# Side-chain swaps in a minibinder for a DUF1573 protein

Our starting design is an 84-residue helical minibinder that lays its second and third helices across a patch made mostly of target loops. The target is a DUF1573 domain-containing protein from Flavobacteriales.

Target sequence: MKKLMFVGAFALGFSSLFAQTLSLEKEEIQFGNIKLNTDVTSKIKVTNTGDKPLILKSVVGSCGCTAPEYPKTPIAPGASADITIKYSSGAVAGDFNKSVTITSNDPASSRKIFRVKGKAQ

Starting binder: GYLKRELKRSVKQAEELVRILEKAAKKRSGKQREDINEITTLLKMTIFGAKEELEKPDDDEEYFERLTDRLQDFMMEGIALLQQ

Predicted structure:
Amino acid sequence: MKKLMFVGAFALGFSSLFAQTLSLEKEEIQFGNIKLNTDVTSKIKVTNTGDKPLILKSVVGSCGCTAPEYPKTPIAPGASADITIKYSSGAVAGDFNKSVTITSNDPASSRKIFRVKGKAQ
Amino acid sequence: GYLKRELKRSVKQAEELVRILEKAAKKRSGKQREDINEITTLLKMTIFGAKEELEKPDDDEEYFERLTDRLQDFMMEGIALLQQ
């Protein structure tokens, strides 16, 4: 009974040690107050905490106002890379809260989402 | 489809170039060797990702095209290093 539970728990944790894993530094980029008709840029770090190569398949903003730039090179185990976000505020004042979707070859979580927030005035 | 066959072809070409790059690295030293080893590693990791995607039941044609472009870019860099 106890040996079977121990073996089962070990087996359940074992698979995650042999896969590419995308770890986001944070769930949001906060630009705060920005001027109208202004581009602002910030970065968010992605770390491969797994033991296989991590490849970013795509990084897509919910609107054309968020322009992601991301590494096309694979991210080796334990390595990190930056996703660069350029937000264009346009002529309309107000709060913004846009999503950015990261798609990768992480087998456990192929999609991750973070937010791009602030207020244009 | 066409993009899947193109990616499979590029993977085979990249695997052959990796073998050439590995042999070439043994005949070089210093920064030339380091640069060859670096691009070889990028090719191997991209080949891993491409084979993984090709084994999936669903075909992501846009991703096949992007992987092909990335492999071709890395292969061109490797070829340029061989000519130094």

The binder's L42, M45, F48 and F74 cover target K52, P53, T73, P74 and A76. Binder Y63 and two acidic side chains meet target K57, while binder R66 and R70 hydrogen-bond to the target's backbone.

All structures and outcomes here are computed predictions, and real binding may differ. Each design is made from the best so far, called the reference, and compared with it. Swaps always refer to the binder.

## 1. E52I and R70E

Problem: May I ask whether E52I with R70E loosens the binder's hold?

Solution: Yes, the predicted hold is far weaker. In the reference, binder E52 hydrogen-bonds to target Q20 and N105, while binder R70 bonds to the backbone of target L56 and rests against K72. The variant cannot be placed reliably, and neither swap can be blamed alone. We keep the start.

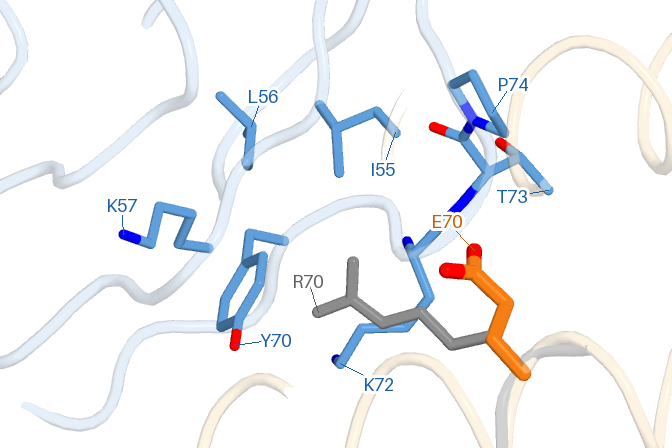
R70E is overlaid on the earlier pose, with the old side chain gray, the new one orange, and target residues including L56 and K72 blue. These views use one predicted model apiece and draw its polar contacts as dashes; the text counts only contacts that most of the models share.

## 2. L42I

Problem: Consider L42I. Does it raise, lower or preserve binding?

Solution: It raises predicted binding greatly and becomes the reference. Either side chain reaches from helix 2 to target T73. Around target K57, binder R70 gains a backbone hydrogen bond and binder D60 loses a salt bridge. Isoleucine branches nearer the backbone and may fit better, but the contacts hardly explain so large a gain.

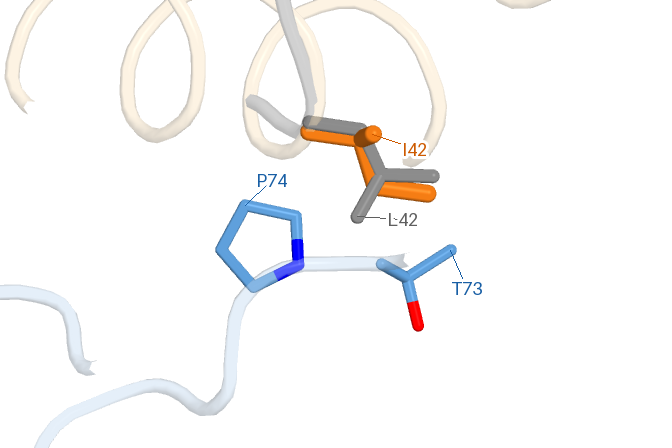
L42I is shown beside target T73 and P74.

## 3. Y63F and R70Y

Problem: Can we order Y63F with R70Y without worrying about losing binding?

Solution: Yes, binding is expected to hold steady. Both helix 3 rings reach target I55, and F63 adds target N105, but position 70 gives up its bond to target K57's backbone. Gains and losses may cancel. The reference stays.

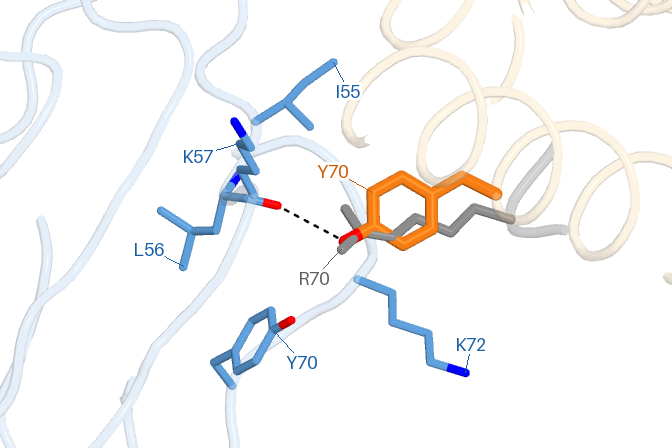
R70Y appears with target I55, L56 and K72.

## 4. G49V and Y63F

Problem: Assess whether G49V with Y63F is likely to gain or lose affinity.

Solution: It is predicted to gain, and both swaps carry forward. Glycine on helix 2 only grazes target I55, whereas valine nestles against P53 and I55. Binder F63 keeps tyrosine's contact with target K57 and adds I55 and N105. Covering more nonpolar surface plausibly helps, though salt bridges also rearrange and neither swap is tested alone.

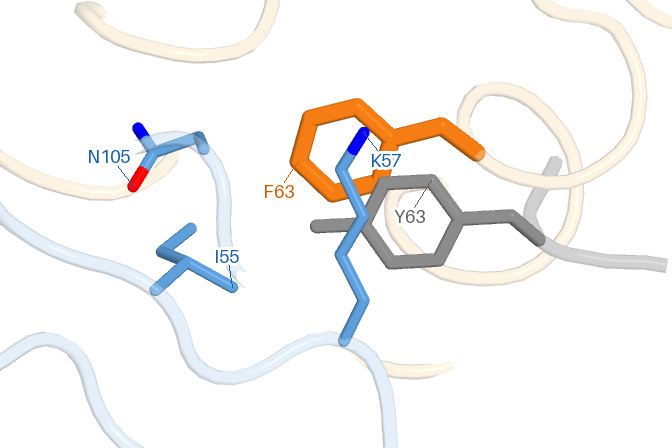
Y63F is drawn with target I55, K57 and N105.

## 5. R70D

Problem: Does R70D leave binding intact?

Solution: Yes, predicted binding is essentially untouched, and the reference stands. The short aspartate loses arginine's bonds to the backbone of target L56, K57 and K72. Binder R66 picks up the L56 and K72 bonds, which may compensate. An acid is therefore tolerable here, at least with that arginine nearby.

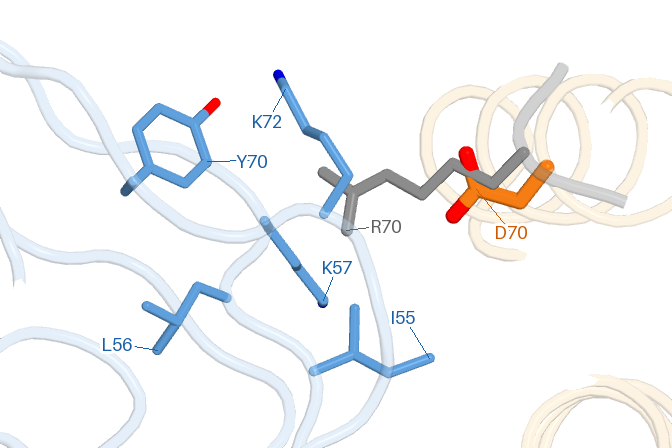
R70D is shown near target L56, K57 and K72.

## 6. F48L

Problem: If I may ask, does F48L weaken the binder's grip?

Solution: No, the modelled grip is about the same. Phenylalanine on helix 2 lies against target K52 and P53, while leucine keeps only P53. The ring's extra reach seems dispensable, but the reference retains it.

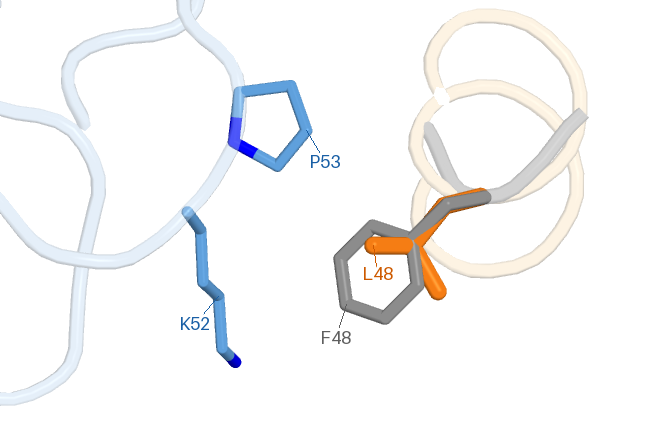
F48L appears beside target K52 and P53.

## 7. M45W

Problem: Consider M45W. Does binding rise, fall or stay level?

Solution: It falls sharply in the prediction, so M45 stays. Both side chains extend from helix 2 to target P53, P74 and A76, so the contacts alone give no explanation. Perhaps flexible methionine follows this surface in a way that a bulky, rigid indole cannot.

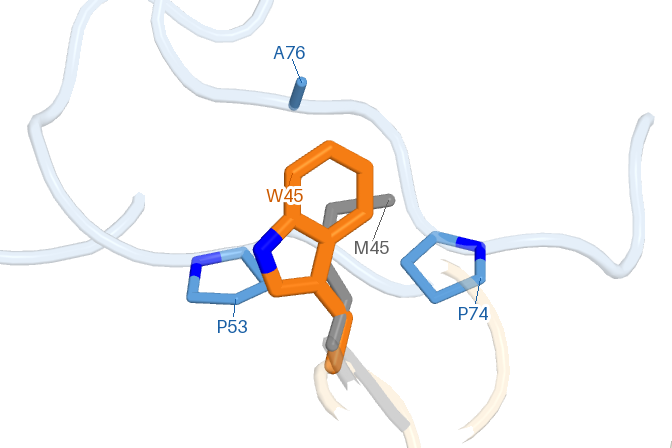
M45W is drawn among target P53, P74 and A76.

## 8. V49W and F63E

Problem: Could we order V49W with F63E and expect to keep binding?

Solution: No, predicted binding drops steeply, and we keep neither swap. Binder V49 and F63 both cover target I55 in the reference, but the variant has no dependable placement. Tryptophan may crowd the interface, glutamate may be a poor substitute for a nonpolar ring, or both.

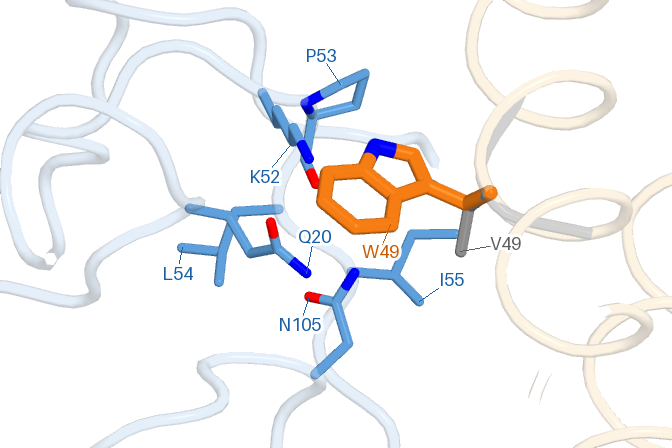
V49W is overlaid on the earlier pose near target P53, I55 and N105.

## 9. R19K

Problem: Judge whether R19K is likely to gain or lose affinity.

Solution: Likely neither, as computed affinity holds. This helix 1 position makes no lasting target contact with either side chain, and its positive charge is conserved. The reference is unchanged.

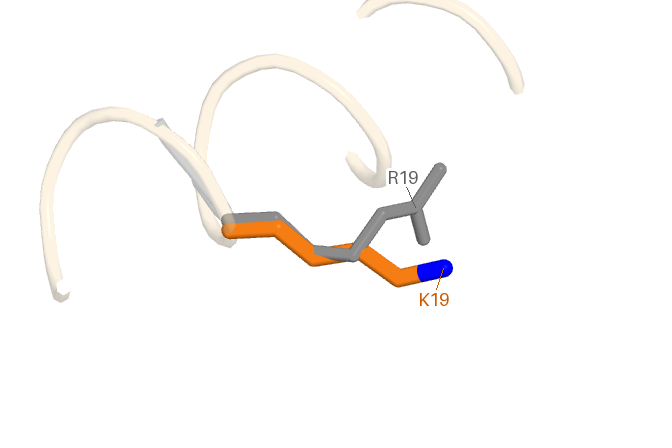
R19K is shown with no target residue near enough to draw.

## 10. V49L

Problem: Does binding come through V49L intact?

Solution: No, predicted binding is badly impaired, and valine stays. Leucine keeps valine's contacts with target P53 and I55 and even adds P74. More contact need not mean better fit: the longer side chain may wedge into a space better sized for valine.

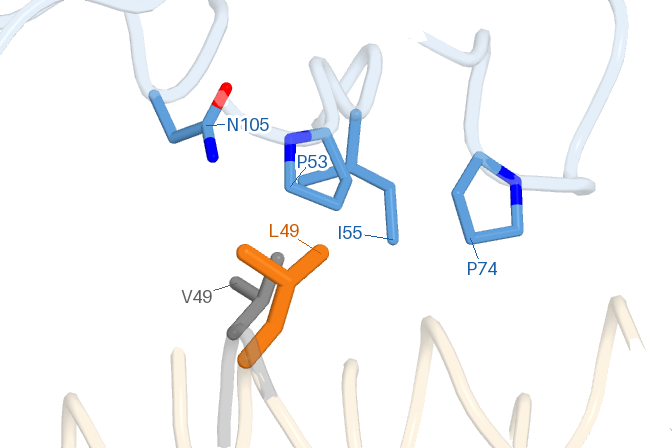
V49L appears with target P53, I55 and P74.

## 11. R66L and R70Q

Problem: Might I ask whether R66L with R70Q reduces the hold?

Solution: No, the predicted hold barely moves, so neither swap is kept. On helix 3, position 66 trades a backbone hydrogen bond to target K57 for packing against that residue. Binder Q70 keeps the bond to target K72's backbone but loses those to L56 and K57. These changes may offset each other.

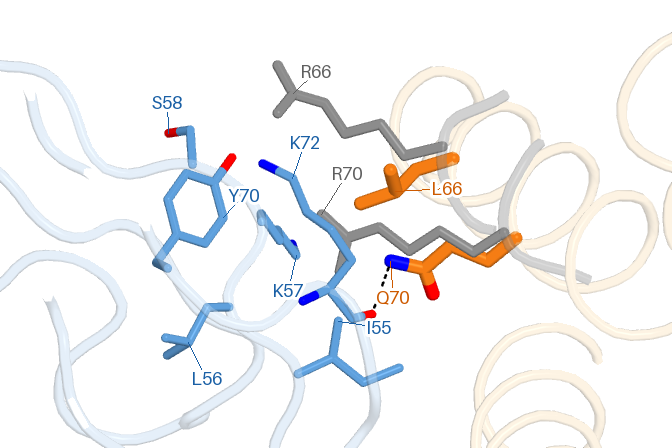
R70Q and R66L are drawn near target L56, K57 and K72.

## 12. R66L

Problem: Now consider R66L alone. Does it raise, lower or preserve binding?

Solution: It raises predicted binding and becomes the reference. Leucine again replaces the hydrogen bond with packing against target K57, although binder F63 slips off target I55. Lysine's long hydrocarbon stem may prefer a nonpolar neighbour to another positive charge. Comparison with design 11 suggests that, with L66 present, arginine serves better than glutamine at binder position 70.

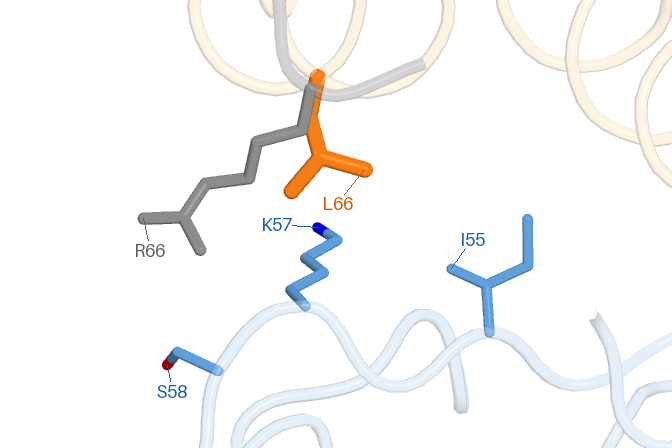
R66L is shown beside target I55, K57 and S58.

## 13. L67F and R70K

Problem: Can we order L67F with R70K without sacrificing binding?

Solution: No, a large drop is predicted, and the reference stays. On helix 3, F67 presses on target I55, which leucine only brushes. Binder K70 keeps the backbone bond to target K72 but loses the one to L56. Further away, binder V49 leaves target P53, and binder E52 loses its salt bridge to target K52. The binder may be shifting, through either swap or both.

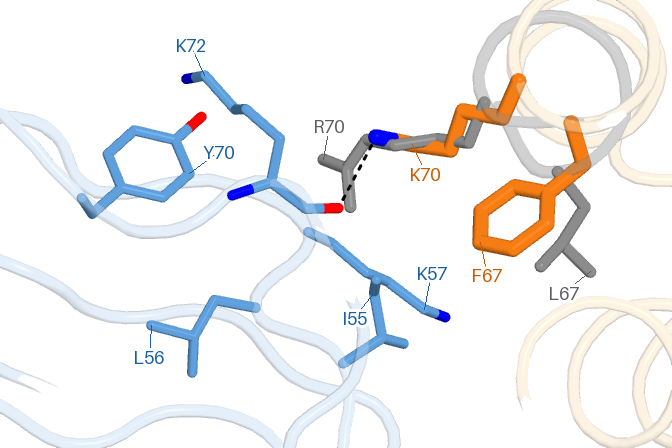
R70K and L67F appear with target I55, L56 and K72.

## 14. F63N and F74N

Problem: Assess F63N with F74N: is affinity likely to be gained or lost?

Solution: A loss is predicted, so both rings remain. Binder F63 lies against target K57 and N105, and binder F74 against target T73 and P74. The small, polar asparagines scarcely reach the target. Lost packing along helix 3 is the probable cause, though we cannot apportion it.

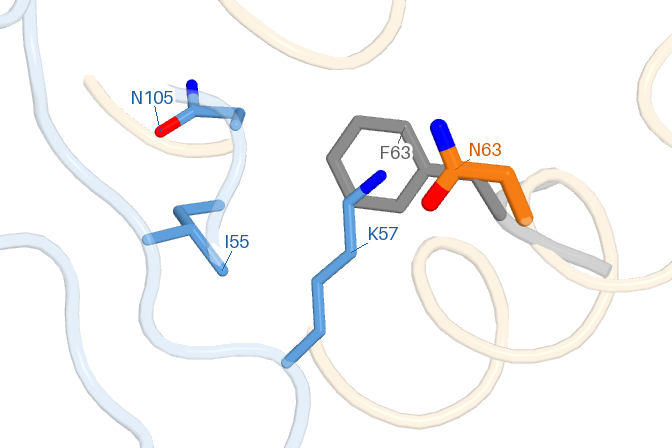
F63N is drawn near target I55, K57 and N105.

## 15. S10A

Problem: Does S10A leave binding intact?

Solution: Yes, computed binding is much the same, and the reference stands. Alanine generally suits helices, but neither residue at this helix 1 position makes steady contact with the target.

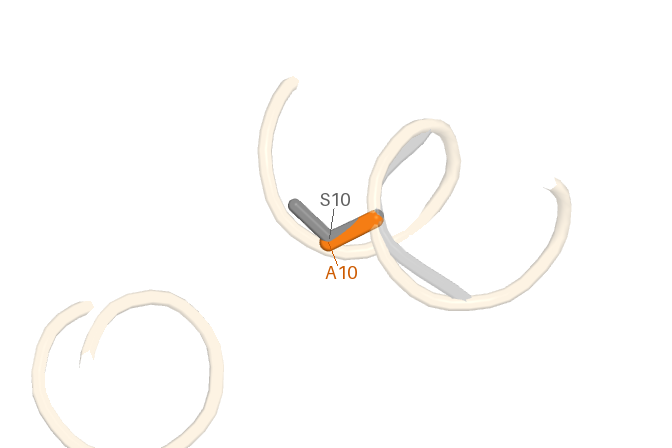
S10A is shown with no target residue within drawing range.

## 16. F48V

Problem: I hope you don't mind my asking, but does F48V loosen the hold?

Solution: No, the predicted hold is about equal, and F48 stays. The ring covers target K52 and P53, whereas valine merely skims P53. As with leucine, shrinking this side chain appears to cost little.

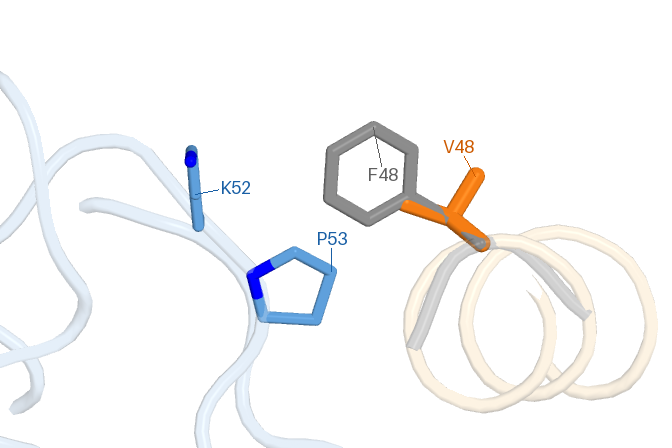
F48V appears next to target K52 and P53.

## What this target wants

The best overall is design 12, which carries L42I, G49V, Y63F and R66L. It is predicted to bind far better than the start, with a confidently modelled interface.

Final binder: GYLKRELKRSVKQAEELVRILEKAAKKRSGKQREDINEITTILKMTIFVAKEELEKPDDDEEFFELLTDRLQDFMMEGIALLQQ

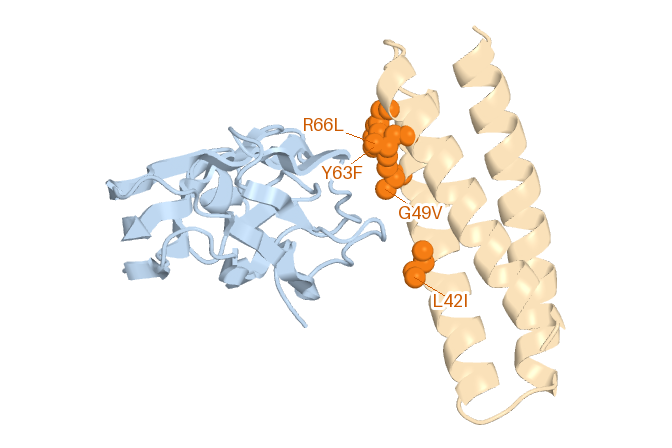
The final complex shows the target in pale blue, the binder in pale orange, and side chains that differ from the start as orange spheres.

The predictions favor closely sized nonpolar side chains on binder helix 2: isoleucine at 42 against target T73, methionine at 45 across target P53, P74 and A76, and valine at 49 against target P53 and I55. On helix 3, they favor F63 and L66 around target K57, with F74 over target T73 and P74.

Polar contacts complete the modelled interface. Binder E52 and D60 pair with target K52 and K57 respectively, and binder R70 bonds to the target's backbone. That arginine seems replaceable while binder R66 is present, but worth keeping beside L66. Binder position 48 accepts smaller nonpolar residues, and the mild helix 1 swaps change little.

The predictions argue against extra bulk at binder positions 45 and 49, and against replacing both F63 and F74 with small polar residues. They also disfavor E52I with R70E, V49W with F63E, and L67F with R70K, though only as pairs.